# Tuning a minibinder against a MORN repeat protein

The target is a MORN repeat variant from Bacteroidota, and the sequence used here may be one domain of the full protein. Its binding site spans a series of strands and their neighbouring loops, where aromatic and aliphatic side chains lie among charged ones.

Target sequence: MIRVNENDPDLEYAGIDAGGGNMYNYKGEPFTGAIVDLYPNGDLRGLAEFRNGYTDGMQADYYANGQVKEQYYTKYNRMYDSYKFWAESGKLLIHVEHDKNGEVISRFIDKEKSI

Starting design, a helical minibinder of 71 residues: GPSLAEILDWMDRHWENVAQAAASGDFTEEALMDDSTTPSELPTIEEVAELLKRYPLDVLRDLVRHNRALQ

This is the structural model for those sequences.
């Protein structure tokens, strides 16, 4: 799977589909691969997997210290399976599970915040 | 009122609050606020609450990422 930086001049935003997800072309063709977004120092900030122009696979964001911040999975621009969100410390704050139809079957939310 | 870009930028900066509200199904302004919230942010927070009622979280994340890329 190829990785393309979000600012790559051959990466073209193709709008939002009928289901509300972003679409991308790469060199004039529907994109298959990963789009990466970087912090100013070059560290990974975001990663989004695509198939045929749509989000499909892992979607992730990272803190500047490299700790995963948010991770979820999509199929054809729709969130399925799991959604997770962590504090910068690595403490899991949110965990939502979905069934095969995308319906929520369980939720964990830690509402206590560290400032 | 705040522009769409300002609303999306606020959501990006406070994504933990947005994600928590979405996960709990609580789309009130109170759910989006924390101890650092200032009165000047209230009109923006009101608009964020309305977006959460209209769009799934993954759609909002995509909009926030797209807005970030335009910066």

Each trial makes one change to the working design, meaning the best design so far, and the change is carried forward only if it ranks better. Every structure and outcome here comes from a computational prediction, not a laboratory measurement.

## Helix 4 and the target's strands

In trial 1, the binder bearing R to M at position 65 is predicted to engage the target less tightly than the starting design does. Binder R65, on helix 4, forms a salt bridge with target D61. Methionine is also long and flexible but has no charge, and the variant cannot be placed on the target with confidence. Losing the charge pair is the likely cost, and R65 stays.

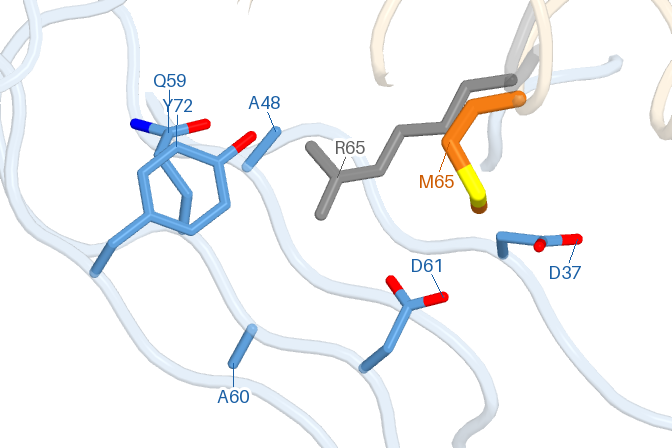
R to M at position 65, laid onto the earlier pose near target D37, D61 and Y72, with the old side chain gray, the new one orange and target residues blue. In every panel, a dashed line is a polar contact in that particular model; only those that persist from model to model count as bonds in the text.

## Helix 2, a binder loop and the target's C-terminal stretch

Once Q to R at position 20 is in place, in trial 2, the binder is expected to hold the target more tightly. On helix 2, Q20 simply rests against target K111. Arginine hydrogen bonds to the backbone of target D110 and E112 and lies along K113, probably helped by its greater reach and multiple donor groups. Elsewhere, binder E16 gains hydrogen bonds to target S114, and the backbone of binder M33 gains one to target K113. R20 joins the working design.

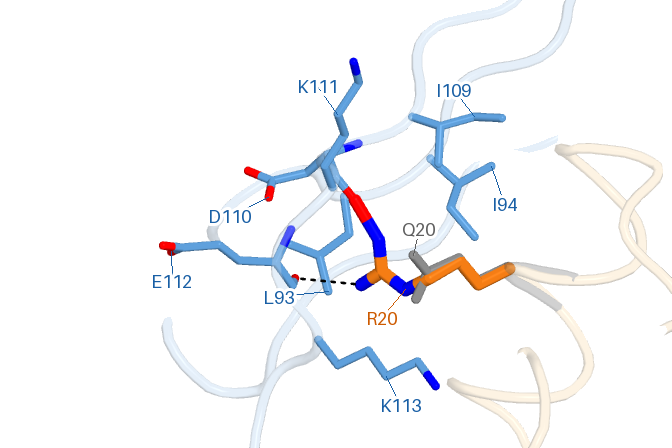
Q to R at position 20, with target D110, K111, E112 and K113.

In silico, trial 3, E to R at position 16, should lower affinity sharply. Binder E16 lies against target F85 and hydrogen bonds to both the side chain and backbone of target S114. With arginine, no reliable binding arrangement emerges. Replacing a negative hydrogen bond acceptor with a longer, positive donor may disrupt this hold on a lysine-rich stretch of the target.

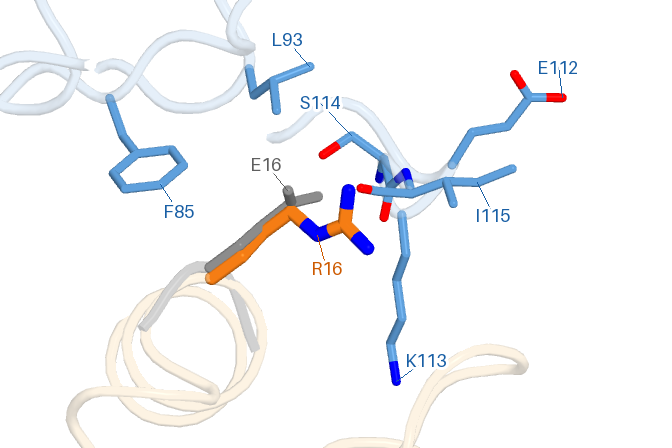
E to R at position 16, overlaid on the earlier pose near target F85, L93 and S114.

For trial 4, the prediction is that M to E at position 33 leaves binding about unchanged. This binder loop residue bonds to target K113 through its backbone, which glutamate does too. The side chain appears to matter little, and M33 stays.

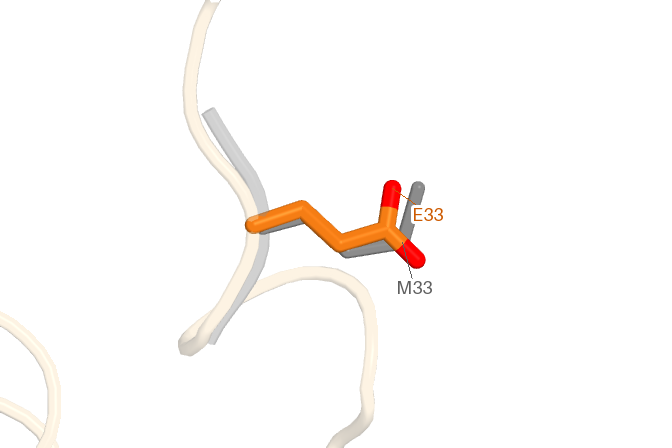
M to E at position 33, with no target residue close enough to draw.

## Along helix 4

Trial 5 compares H to L at position 66 with the working design, and the computed outcome is negative for binding. Binder H66 sits against target Y13, whereas leucine only grazes it. Binder D62 also loses a hydrogen bond to the backbone of target N22. A flat ring seems to suit the tyrosine better than a branched aliphatic group.

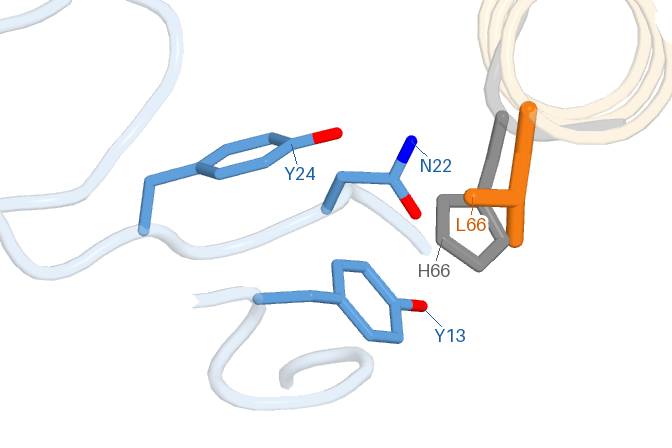
H to L at position 66, with target Y13, N22 and Y24.

The binder bearing A to I at position 69, in trial 6, is predicted to engage the target about as tightly as the working design does. Alanine brushes target E6 and N7. Isoleucine makes fuller contact with E6, and binder H66 gains a hydrogen bond to target Y24. Added contact need not bring a benefit, perhaps here because a nonpolar group gains little beside a charged loop residue. A69 stays.

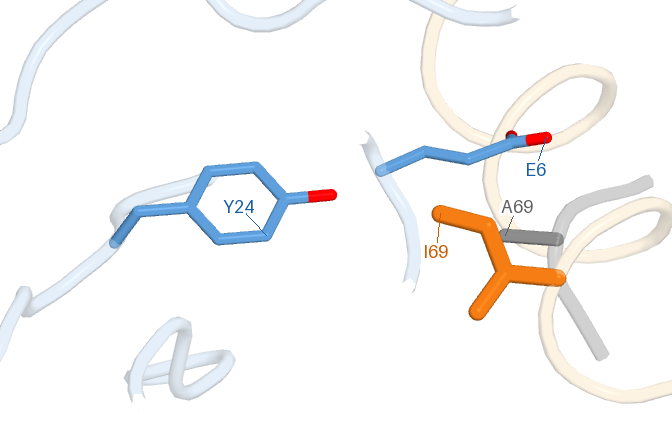
A to I at position 69, with target E6 and Y24.

Once trial 7 introduces R to Q at position 61, the modelled binder holds the target far more loosely. Binder R61 forms salt bridges with target D61 and E70 and leans on target Y72. The glutamine variant has no dependable placement. A plausible reading is that a shorter, neutral amide cannot adequately engage the two acids and the ring.

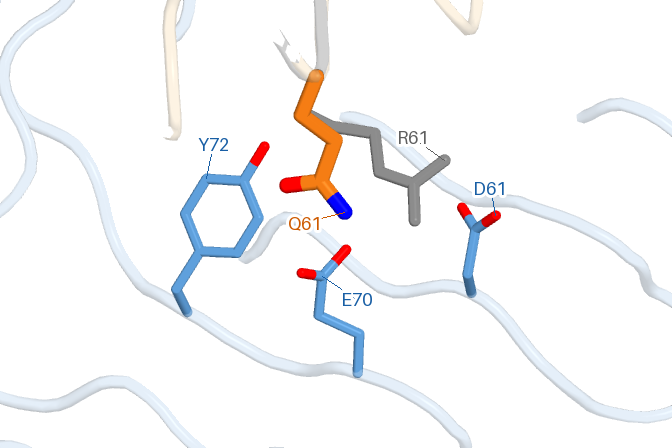
R to Q at position 61, overlaid on the earlier pose near target D61, E70 and Y72.

## Around target F85, and the binder loop at position 33

In silico, trial 8, A to E at position 19, should greatly lower affinity. Binder A19, on helix 2, makes light contact with target Y83, F85 and I94. How the variant would sit is uncertain, but glutamate probably forces both bulk and charge into a largely nonpolar patch.

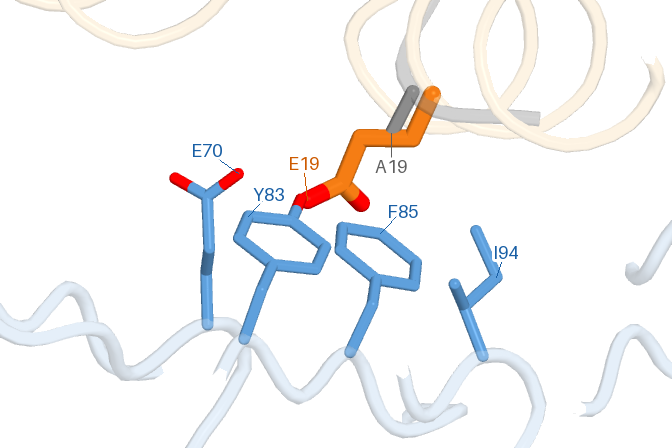
A to E at position 19, overlaid on the earlier pose near target E70, Y83, F85 and I94.

The expectation for trial 9 is that E to K at position 16 weakens binding severely. The change removes the glutamate that touches target F85 and bonds to target S114, and no trustworthy complex results. Lysine and arginine fare alike here, which points to charge reversal as the problem, although neither separates the loss of the acid from the arrival of a base.

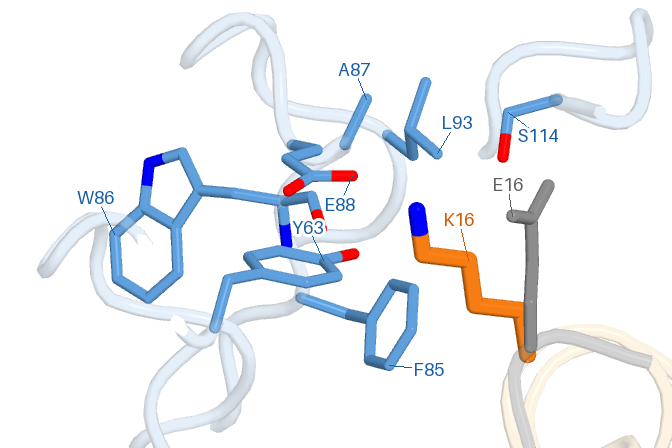
E to K at position 16, overlaid on the earlier pose near target F85, L93 and S114.

Trial 10 sets W to H at position 15 against the working design, with a computed outcome that is strongly negative for binding. Binder W15, on helix 2, contacts target F85 and E70 and hydrogen bonds to the latter. The histidine variant cannot be positioned reliably. Its smaller, more polar ring may be a poor partner for the phenylalanine.

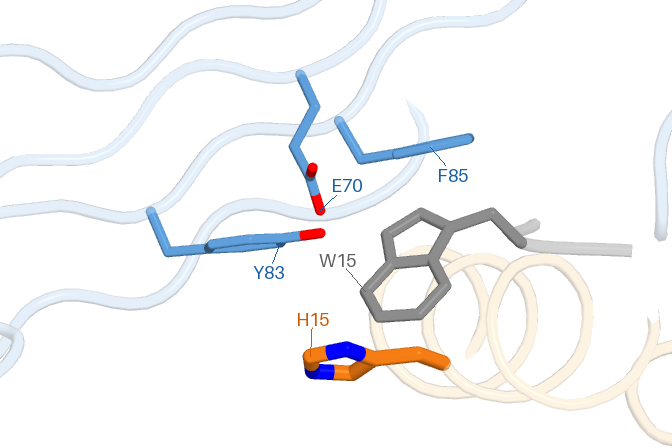
W to H at position 15, overlaid on the earlier pose near target E70, Y83 and F85.

In trial 11, the binder bearing M to H at position 33 is predicted to engage the target about as tightly as the working design does. The backbone hydrogen bond to target K113 disappears, and histidine makes no lasting target contact. That bond therefore looks dispensable. The working design still differs from the start only by R20.

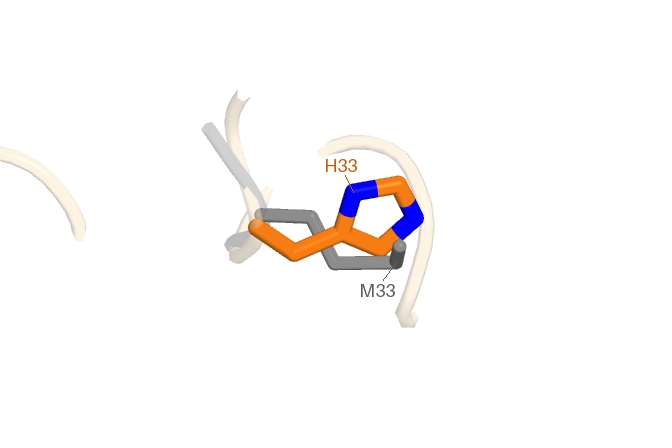
M to H at position 33, with no target residue near enough to show.

Once W to V at position 15 is made, in trial 12, the binder is expected to bind much as before. Valine keeps the contact with target F85 but gives up those with target E70. Binder A19 settles against target Y83 and binder R20 against target I94, while binder D12 comes near the like-charged target D61. Gains and losses may cancel. W15 stays, though its large ring does not appear essential.

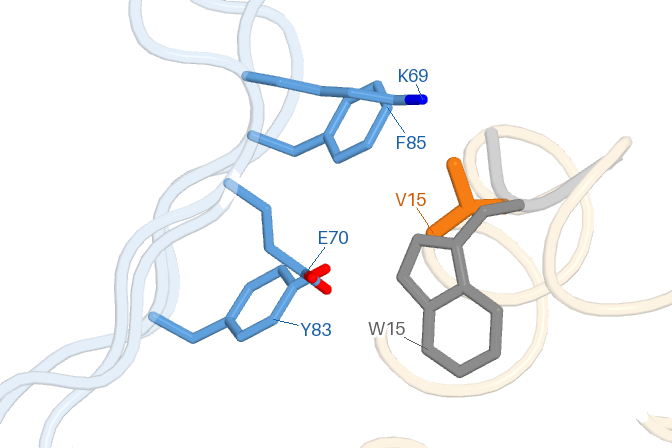
W to V at position 15, with target K69, E70, Y83 and F85.

## The start of helix 4 and the loop before it

In silico, trial 13, R to H at position 61, should not appreciably alter affinity. Histidine replaces arginine's salt bridges with hydrogen bonds to target D61 and E70, and it both touches and hydrogen bonds to target Y72. Taken with the glutamine result, this suggests that engaging these partners matters more than having a formal salt bridge. R61 stays.

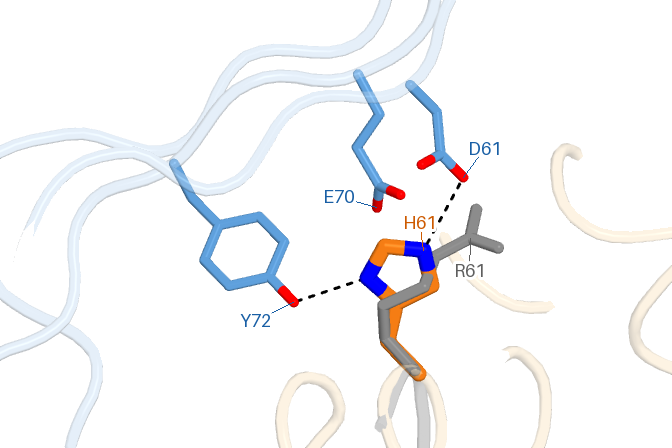
R to H at position 61, with target D61, E70 and Y72.

For trial 14, the prediction is that D to P at position 58 strengthens binding. Binder D58 contacts target Y72 and M79 and hydrogen bonds to the M79 backbone. Proline gives up that bond but nestles among target Y72, T74 and M79. Binder L57 also reaches target M79, while binder D62 loses its hydrogen bonds with target N22. Proline is often well tolerated near the start of a helix, and its nonpolar ring probably suits this patch better than a carboxylate. P58 joins R20 in the working design.

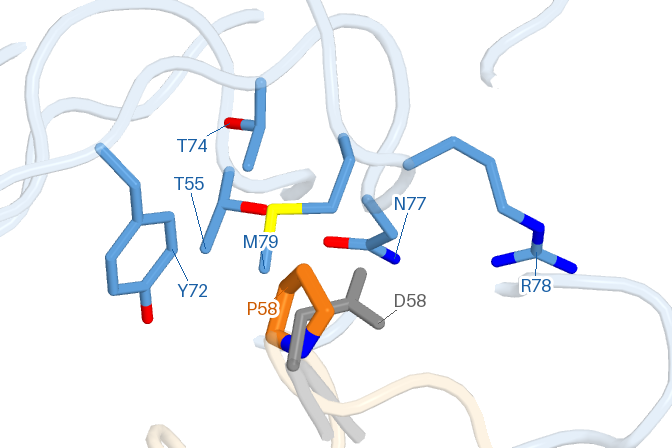
D to P at position 58, with target Y72, T74, N77 and M79.

Trial 15 weighs P to D at position 56 against this new working design, and the computed outcome is essentially flat. Binder P56, in a loop, rests on target R78. Aspartate could in principle pair with that arginine, but it only skims it and forms no salt bridge. P56 stays.

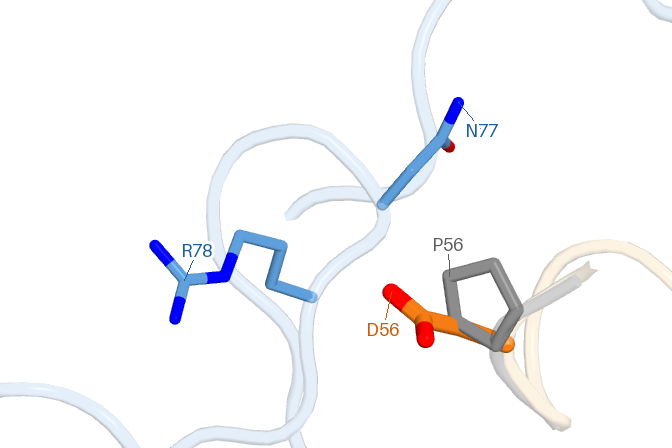
P to D at position 56, with target N77 and R78.

## Helix 2 beside target E70

The binder bearing W to A at position 15, in trial 16, is predicted to engage the target more tightly than the working design does. Alanine still touches target F85 but loses tryptophan's contact and hydrogen bond with target E70. Binder R61 now lies against E70, and binder V59 meets target M23 and N77. In exchange, binder R61 loses its salt bridge to target D61, and binder R20 and M33 lose their contacts with target K113.

A very small nonpolar residue may let the binder settle differently, with valine too large to bring a net gain and histidine too polar for the spot. The contacts alone do not fully explain that order. A15 is carried forward.

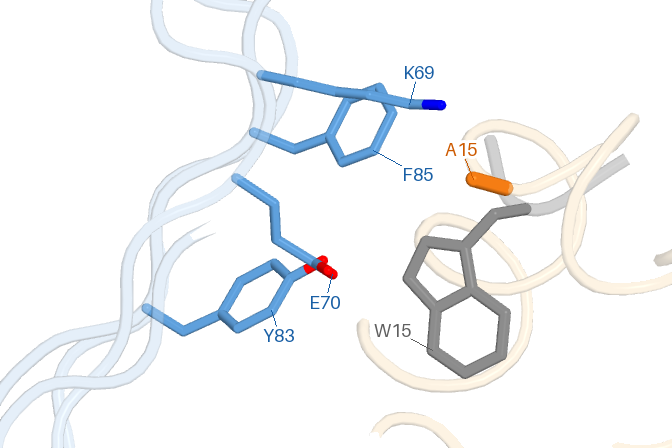
W to A at position 15, with target K69, E70, Y83 and F85.

## The loop facing target I16

Once trial 17 introduces Y to F at position 55, the modelled binder holds the target about as before. Binder Y55 lies against target I16, and phenylalanine keeps that contact while adding target D17 and A18. The hydroxyl seems unnecessary, but removing it brings no clear gain, so Y55 stays.

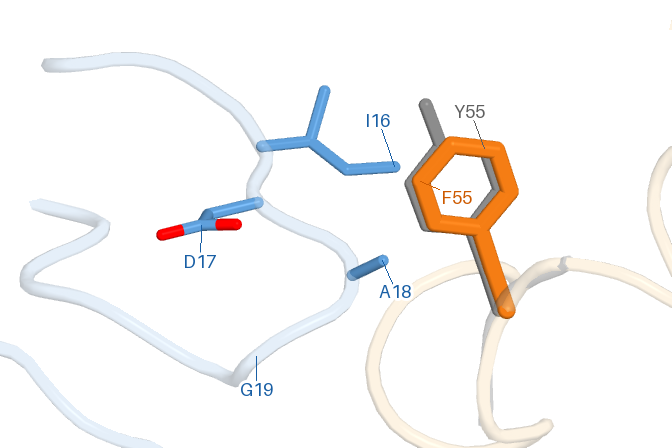
Y to F at position 55, with target I16, D17 and A18.

## The interface as a whole

The best design overall carries Q to R at position 20, D to P at position 58 and W to A at position 15. It is predicted to bind far better than the start, and its interface is modelled with confidence.

Final sequence: GPSLAEILDWMDRHAENVARAAASGDFTEEALMDDSTTPSELPTIEEVAELLKRYPLPVLRDLVRHNRALQ

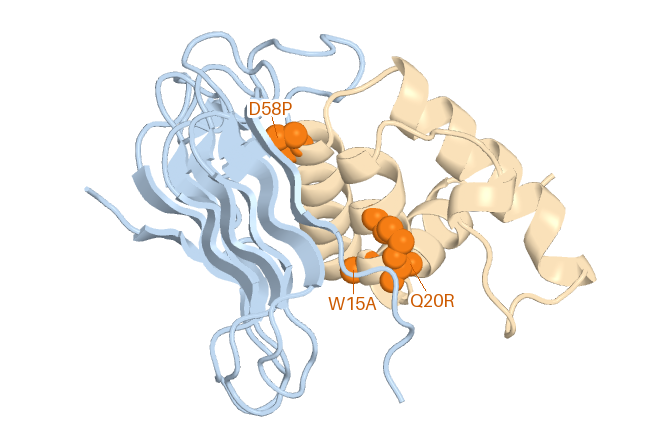
The whole final complex, with the target pale blue, the binder pale orange and side chains that differ from the start as orange spheres.

On binder helix 2, the predictions favor alanine at positions 15 and 19, both against target F85. They also favor glutamate at 16, which ends up beside target F85 and L93, and arginine at 20, which finally rests on target I94. Histidine at 15, a positive charge at 16 and glutamate at 19 are the choices to avoid.

On binder helix 4, they favor proline at 58 against target Y72, T74, N77 and M79. Position 61 calls for a side chain that engages target E70 and Y72, with arginine or histidine preferred to glutamine. Arginine at 65, paired with target D61, is favored over methionine, and histidine at 66, against target Y13, over leucine.

Binder positions 33, 55, 56 and 69 tolerate the changes tried without clear benefit. Overall, the predictions favor compact nonpolar side chains facing target F85 and M79, together with positive or well-placed hydrogen bonding groups facing target D61 and E70.